Designing a minibinder against a cupin barrel

The binder covers a stretch of exposed, valine-rich strand, the loop that follows it, and a neighbouring patch of charged side chains. This surface belongs to a Cupin 2 conserved barrel domain protein from Pseudomonadota. All structures and effects on binding described here are computed, not measured.

Target sequence: MPANDGKETGAGLPAGKSLFYDAARIAGLAEKVVVHQFNPNAVRHTRSLGDMAGLEDVGVHVVRVEPGRDTTEHHFHGQDEEFLFILSGRALATIGDDTFGVGPGDFMAFPKNSPAHSMHVPEDAKEDLVYLMGGTRSPIDVCTYPRLARRMYRVDGVKEYADLGDFRKV

Starting binder sequence: VSAFSKESLGEYPGGVAGFEQALRDVEAAIALAEADDPADDSGYTLEELRKYKDVLEDSLRRAREREQ

Structure prediction before any mutation:
């Protein structure tokens, strides 16, 4: 068992929540696989640190992506802000129309309505890409997927989407 | 209602068990789509479903190798 479930400050927290998680405890977390609903090649192996610790307004994840895979579908957010920090491995990052290599120690942050962004791990990569990512969990957010002409709306945890061509006149 | 759909797709358990479940779900969706079954409500075309299946099969193979 990890040694630290919260020191003297664990009282009053929900069961199993802590304010401190050492590296061994984080490494021992079971990953969840997240398959992107709009990109079949986007397969993430995710440890959700924020949820484990009881953060409500901020998501924090350690994400692992294998060679040949995408990290997501190319997108930007209207309300949420995101950041990521590369822990190990290398990838090609695309921001707007620019594609460039990224690796350990690199940082990216995406304010509201940033250019669309995503990463791809080359098929010939010799190791997985691993990064820390986080972002806000606004009560309302619109995620735009420009390559798909699609928007996904998240309202109080409920996600709905539409293609721009699917409008119906009222 | 398909378990593999644009509405329901998100997270699976990690490792072999999760990819086995995801693969079962996508194969069930493919079967409905191929049969033109009225229960087909995945929101994916057959071509899209087959792309998901291909990636999930490769992911399952990789997961089995890691667990060796």
């Amino acid at each position: 068992m990890p040694a630290n479930d919260g020191k003297e400050t664990g009282a009053g927290l929900p069961a199993g929540k802590s304010l401190f998680y050492d590296a061994a405890r984080i490494a021992g977390l079971a990953e969840k696989v997240v398959v992107h609903q709009f990109n079949p090649n986007a397969v993430r192996h995710t440890r959700s640190l924020g949820d484990m610790a009881g953060l409500e307004d901020v998501g924090v994840h350690v994400v692992r992506v294998e060679p040949g895979r995408d990290t997501t579908e190319h997108h930007f957010h209207g309300q949420d802000e995101e950041f990521l920090f590369i822990l190990s491995g290398r990838a090609l990052a695309t921001i707007g129309d620019d594609t460039f290599g990224v690796g350990p120690g690199d940082f990216m942050a995406f304010p509201k309505n940033s250019p669309a962004h995503s990463m791809h791990v080359p098929e010939d990569a010799k190791e997985d890409l691993v990064y820390l990512m986080g972002g806000t969990r606004s009560p309302i957010d619109v995620c735009t997927y420009p390559r798909l002409a699609r928007r996904m709306y998240r309202v109080d945890g409920v996600k709905e989407y539409a293609d721009l061509g699917d409008f119906r006149k009222v | 209602v398909s378990a593999f759909s644009k509405e329901s797709l998100g997270e699976y358990p990690g490792g072999v068990a999760g990819f086995e479940q995801a693969l079962r779900d996508v194969e069930a969706a493919i079967a409905l789509a191929e049969a033109d079954d009225p229960a087909d409500d995945s929101g994916y075309t057959l071509e899209e479903l087959r792309k998901y299946k291909d990636v999930l099969e490769d992911s399952l193979r990789r997961a089995r190798e890691r667990e060796q």

The 68-residue binder lays a short strand alongside target residues V33 to V35, while its second helix crosses target P40 and R69. Each round makes one replacement in the current lead, initially the starting design, and is judged against that lead.

What does S59K do in the binder's second helix, where the serine hydrogen-bonds to target R69? It is predicted to be strongly deleterious. No reliable binding pose emerges. Lysine probably brings both bulk and positive charge against an arginine that a small hydroxyl could accommodate.

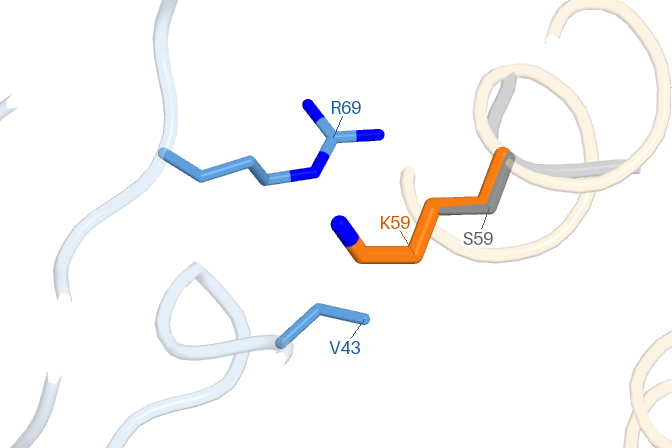
S59K overlaid on the earlier pose near target V43 and R69, with the old side chain gray, the new one orange and target residues blue. Dashes in these pictures mark polar contacts in a single prediction; the description keeps to bonds found in a majority of the models.

How does R62K fare, on the same helix? The binder's arginine forms a salt bridge with target E66 and a hydrogen bond to the backbone of P67, while lying near the like-charged R69. The replacement is predicted to destabilize the complex greatly, leaving no trustworthy pose. Lysine keeps the charge, so the arginine's reach and branched hydrogen-bonding tip seem to matter.

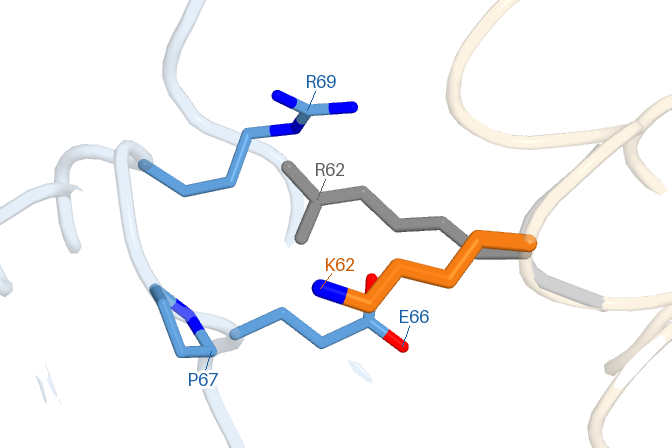
R62K overlaid on the earlier pose, with target E66, P67 and R69.

What happens with Y52V? This second-helix tyrosine rests against target V35, N39 and P40 and hydrogen-bonds to the backbone of H36, Q37 and N39. A strongly deleterious effect is predicted. Valine retains only the contact with P40, presumably because it is too short to fill the site and has no hydroxyl.

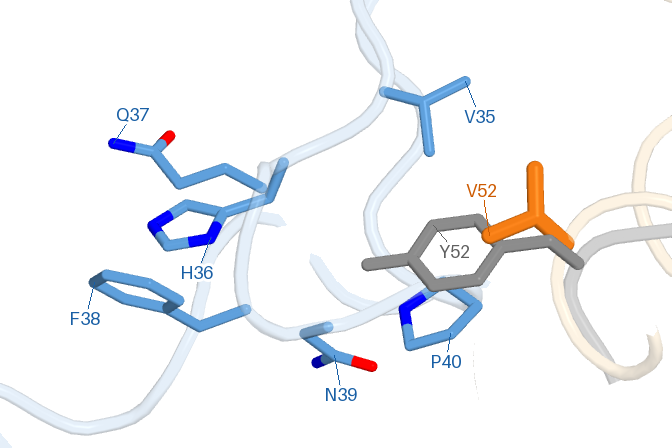
Y52V beside the target segment from V35 to P40.

What about L9D, in the loop before the binder's strand, where leucine lies against target V35 and Q37? This replacement is predicted to be beneficial, and D9 is carried into the current lead. The aspartate only grazes target V34, so direct contacts do not explain the gain. A short polar residue may suit the shape of this loop.

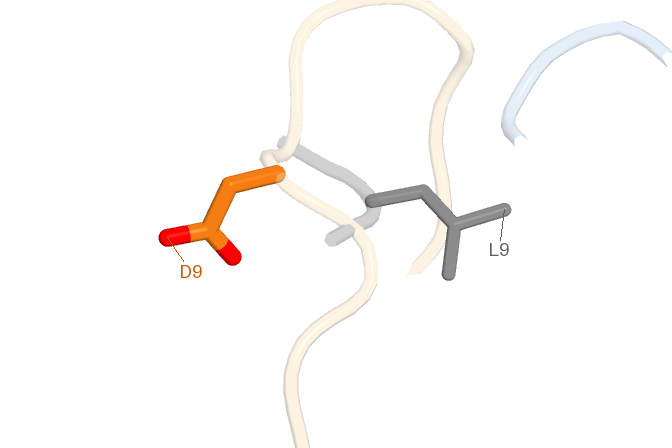
L9D, with the old binder overlaid on the new pose and no target residue close enough to draw.

How does the complex respond to G15R, at a binder loop glycine that just brushes target V33? The prediction is severe destabilization, and no dependable pose is found. Arginine may crowd this turn or be repelled by nearby target residues such as K32 and R44.

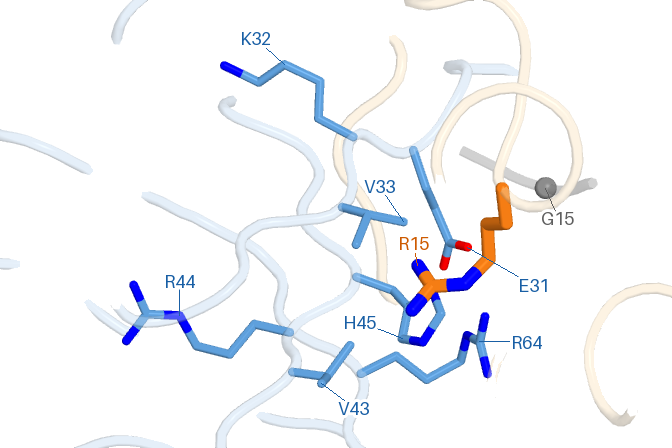
G15R overlaid on the earlier pose, with target residues including K32, V33, R44 and H45.

What comes of E7R, at a binder loop glutamate with no lasting target contact? It is predicted to stabilize the complex, so R7 joins D9 in the current lead. The arginine itself only skims target Q37. Elsewhere, binder D9 now packs against target V34 and hydrogen-bonds to the backbone of Q37, and binder E11 settles against target K32, although binder Y52 loses a hydrogen bond to the backbone of target F38. The benefit may be indirect, through a better seated loop.

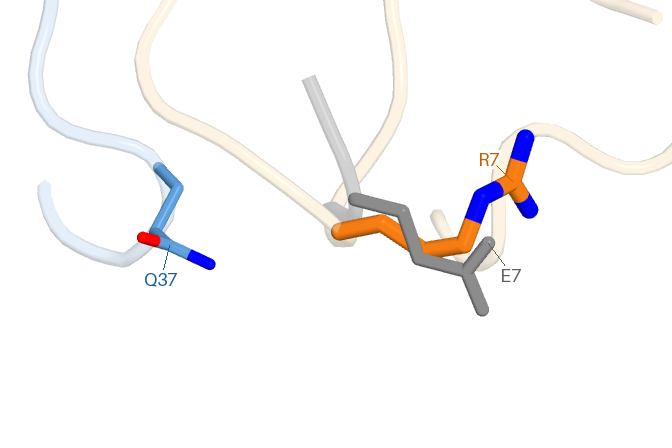
E7R next to target Q37.

What is the effect of G14S, where the binder's loop makes a backbone-to-backbone hydrogen bond with target E31? It is predicted to be highly deleterious, and the binder finds no convincing pose. Glycine can adopt backbone angles that other residues resist, and this turn may depend on them.

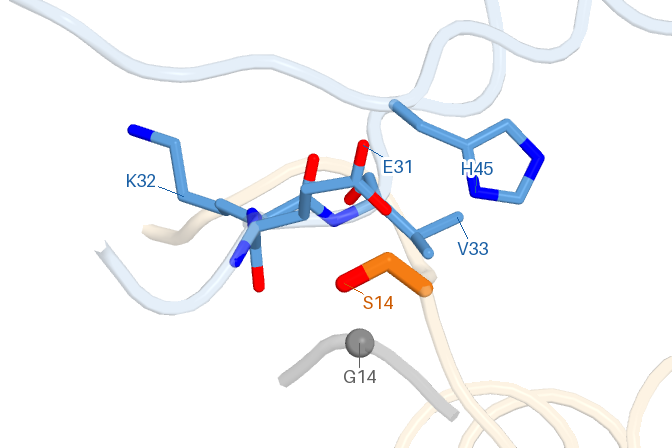
G14S overlaid on the earlier pose, with target E31, K32, V33 and H45.

How does Y52I compare, at the tyrosine that packs against target V35, N39 and P40 and bonds to the loop's backbone? Isoleucine is predicted to destabilize the complex. Like valine, it touches only P40. Binder V55 also loses its packing against target R69, while binder E11 gains contact with target V34. Neither branched aliphatic residue appears able to replace the ring and hydroxyl.

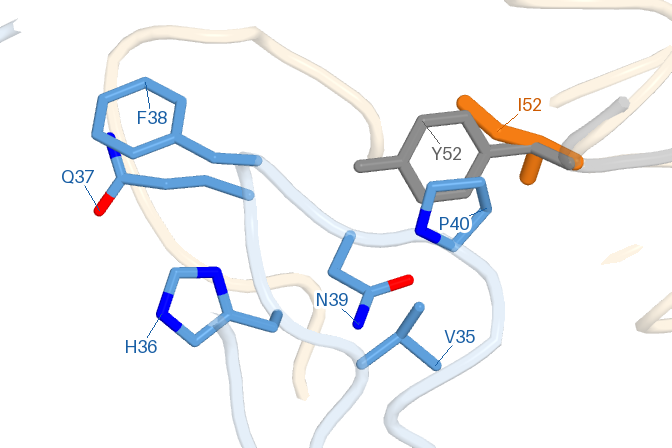
Y52I beside the target segment from V35 to P40.

What does Y12W do in the binder's strand, where the tyrosine pairs backbone to backbone with target V33? A large destabilization is predicted. The binder takes a different pose, with the tryptophan against target R69 and hydrogen-bonded to the backbone of P40. The larger ring may be incompatible with the original strand pairing.

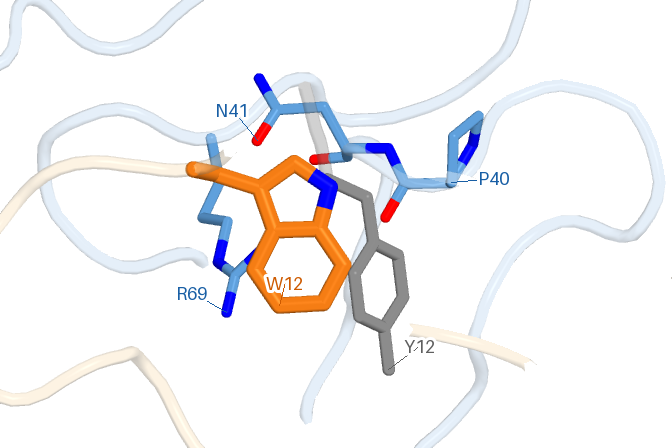
W12 of Y12W near target P40, N41 and R69, with the old binder overlaid on the new pose.

And S8T, at a binder loop serine in faint contact with target Q37? It is predicted to be strongly deleterious. The pose changes, leaving the threonine grazing target E123. So slight an original contact cannot account for this, though a side chain that branches close to the backbone might reshape the loop.

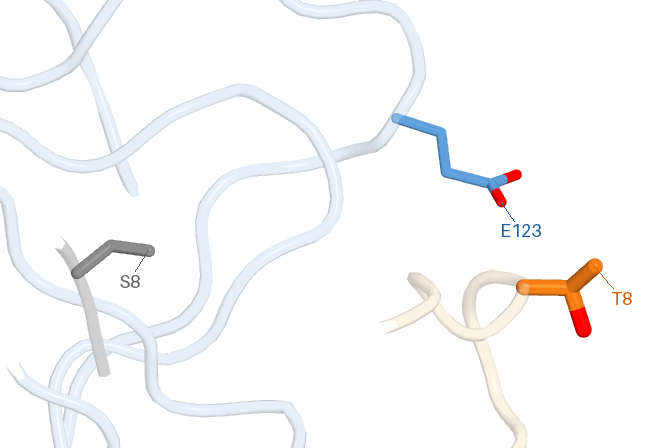
S8T near target E123, with the old binder overlaid on the new pose.

What follows from R66L, near the end of the second helix? The binder's arginine forms salt bridges with target E66 and D128, close to the like-charged R64. Leucine is predicted to be deleterious. The binder shifts to another pose, in which the leucine meets target L148. The two salt bridges probably outweigh any repulsion and help position the helix.

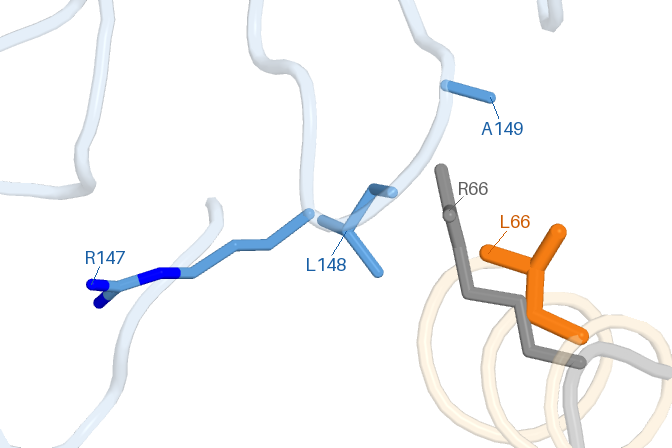
R66L near target R147, L148 and A149, with the old binder overlaid on the new pose.

Where does R7L lead, given that the binder's arginine only skims target Q37? The replacement is predicted to be neutral, and the current lead keeps R7. Leucine lightly touches target Q37 and Y161. Since an uncharged residue does about as well, the earlier gain may owe more to removing glutamate than to adding positive charge.

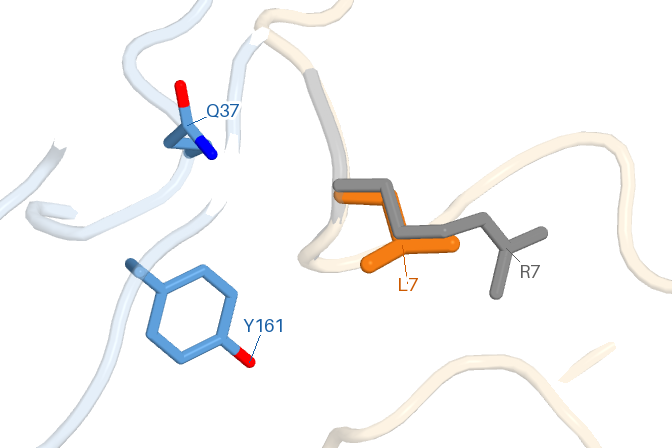
R7L with target Q37 and Y161.

What does D9I do, now that the binder's aspartate lies against target V34 and bonds to the backbone of Q37? The predicted effect is deleterious. Isoleucine packs against target V35 and Q37, as the original leucine did, but the hydrogen bond is gone and binder E11 no longer packs against target K32. Hydrophobic contact seems a poor exchange for the arrangement that aspartate allows.

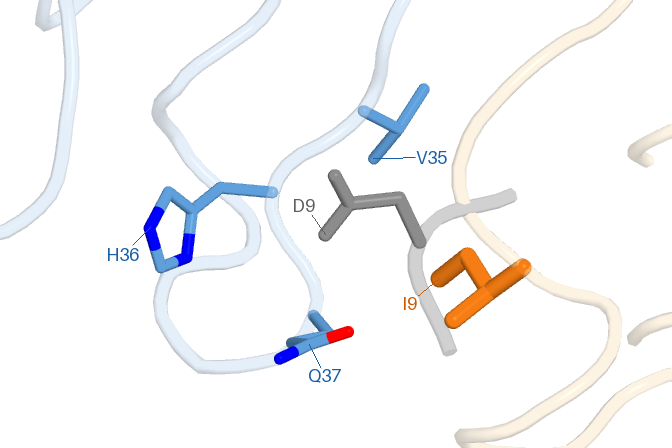
D9I near target V35, H36 and Q37, with the old binder overlaid on the new pose.

How does V55K play out, at a second-helix valine that sits against target P40 and R69 and whose backbone hydrogen-bonds to R69? It is predicted to destabilize the complex severely, and no reliable pose results. As at binder position 59, a long positive side chain beside that arginine is the likely problem.

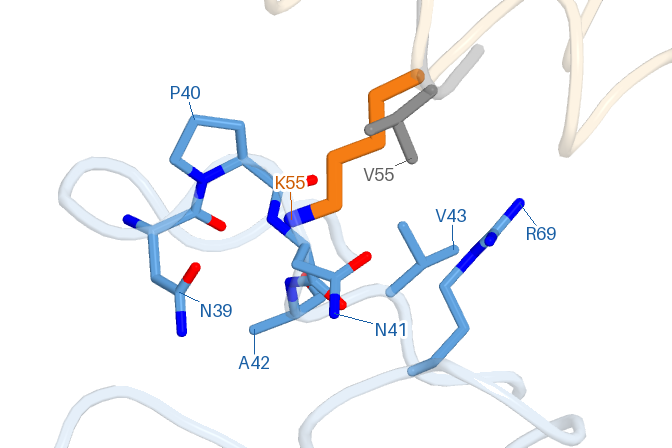
V55K overlaid on the earlier pose, with target N39 to V43 and R69.

What about D9H, at the same binder aspartate that contacts target V34 and the backbone of Q37? Histidine is predicted to be deleterious. It rests against target V35 and Q37 without the hydrogen bond, and binder E11 again loses its packing on target K32. Leucine, isoleucine and histidine all sit this way and all trail aspartate, suggesting that small size or negative charge matters more than polarity alone.

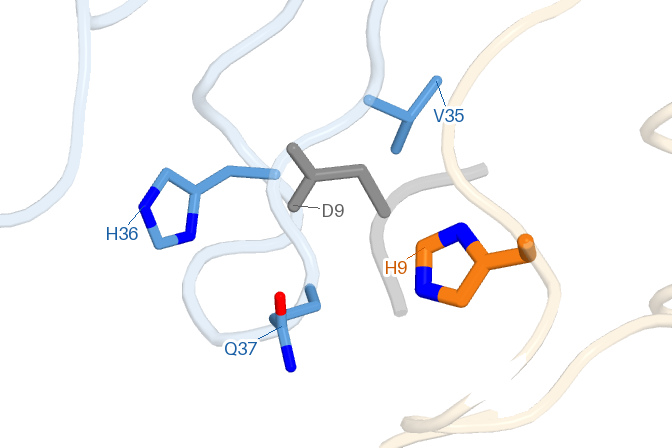
D9H near target V35, H36 and Q37, with the old binder overlaid on the new pose.

What happens with Y12F, at the binder strand residue paired with target V33? The prediction is strongly deleterious, with no credible pose. A backbone contact does not explain this, since only the hydroxyl is removed. Taken with the tryptophan result, it suggests a need for tyrosine specifically, perhaps to support the binder's own fold.

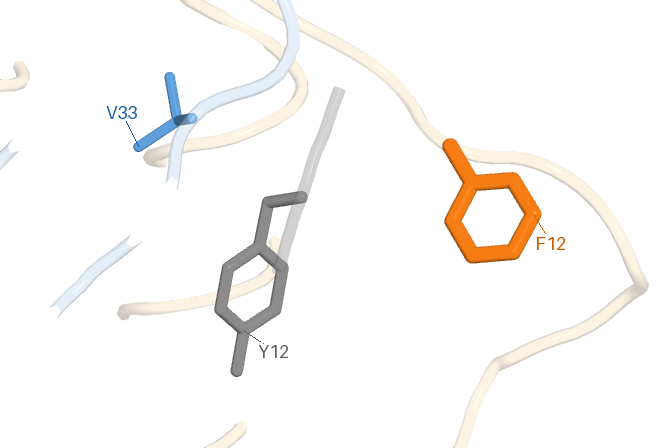
Y12F overlaid on the earlier pose, with target V33.

How does Y44F turn out, at a binder loop tyrosine that hydrogen-bonds to the backbone of target Q37? It is predicted to destabilize the complex greatly. The binder adopts a different pose, with the phenylalanine against target V33 and V35. The missing hydroxyl probably served to anchor the original orientation.

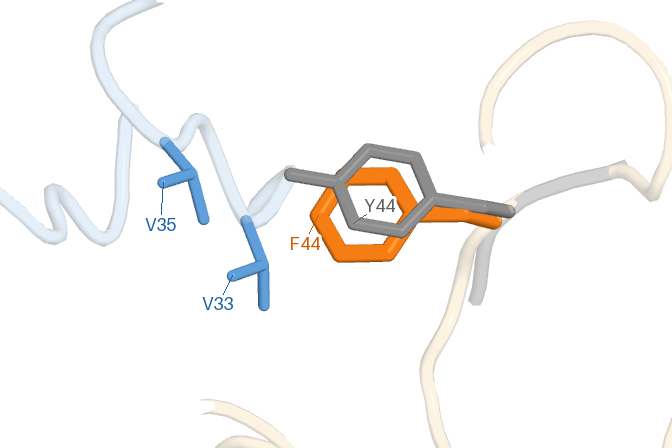
Y44F near target V33 and V35, with the old binder overlaid on the new pose.

The best design overall carries L9D and E7R. It is predicted to be far better than the starting design, and its interface is modelled with confidence.

Final binder sequence: VSAFSKRSDGEYPGGVAGFEQALRDVEAAIALAEADDPADDSGYTLEELRKYKDVLEDSLRRAREREQ

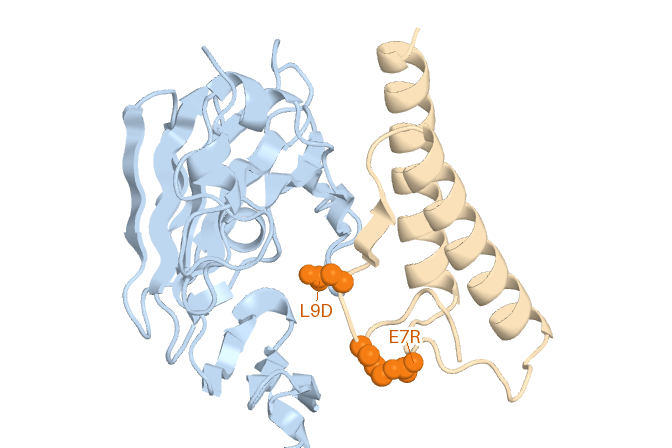
The final complex, with the target pale blue, the binder pale orange and the side chains from E7R and L9D as orange spheres.

On this target, the predictions favor a binder that satisfies exposed backbone. Binder G10, Y12 and G14 pair with target V35, V33 and E31, and the tyrosines at binder positions 44 and 52 hydrogen-bond to the loop around target Q37. All three tyrosines are best kept, as are the glycines at 14 and 15. In the adjoining binder loop, the predictions favor serine at 8, aspartate at 9, and arginine or leucine over glutamate at 7. Binder F19 covers target V33, V43 and H45, binder E11 forms a salt bridge with target K32, and binder K6 lies against target F38 and Y161, though none of these three was varied.

Along the second helix, the predictions favor compact V55 and S59 beside target R69, which also pairs with binder D58, and arginines at 62 and 66 for the acidic patch of target E66 and D128. The things to avoid are lysine near target R69, added bulk in the binder's loops at 8, 9, 14 and 15, and seemingly conservative replacements that discard a tyrosine's hydroxyl or the hydrogen-bonding tip of an interface arginine.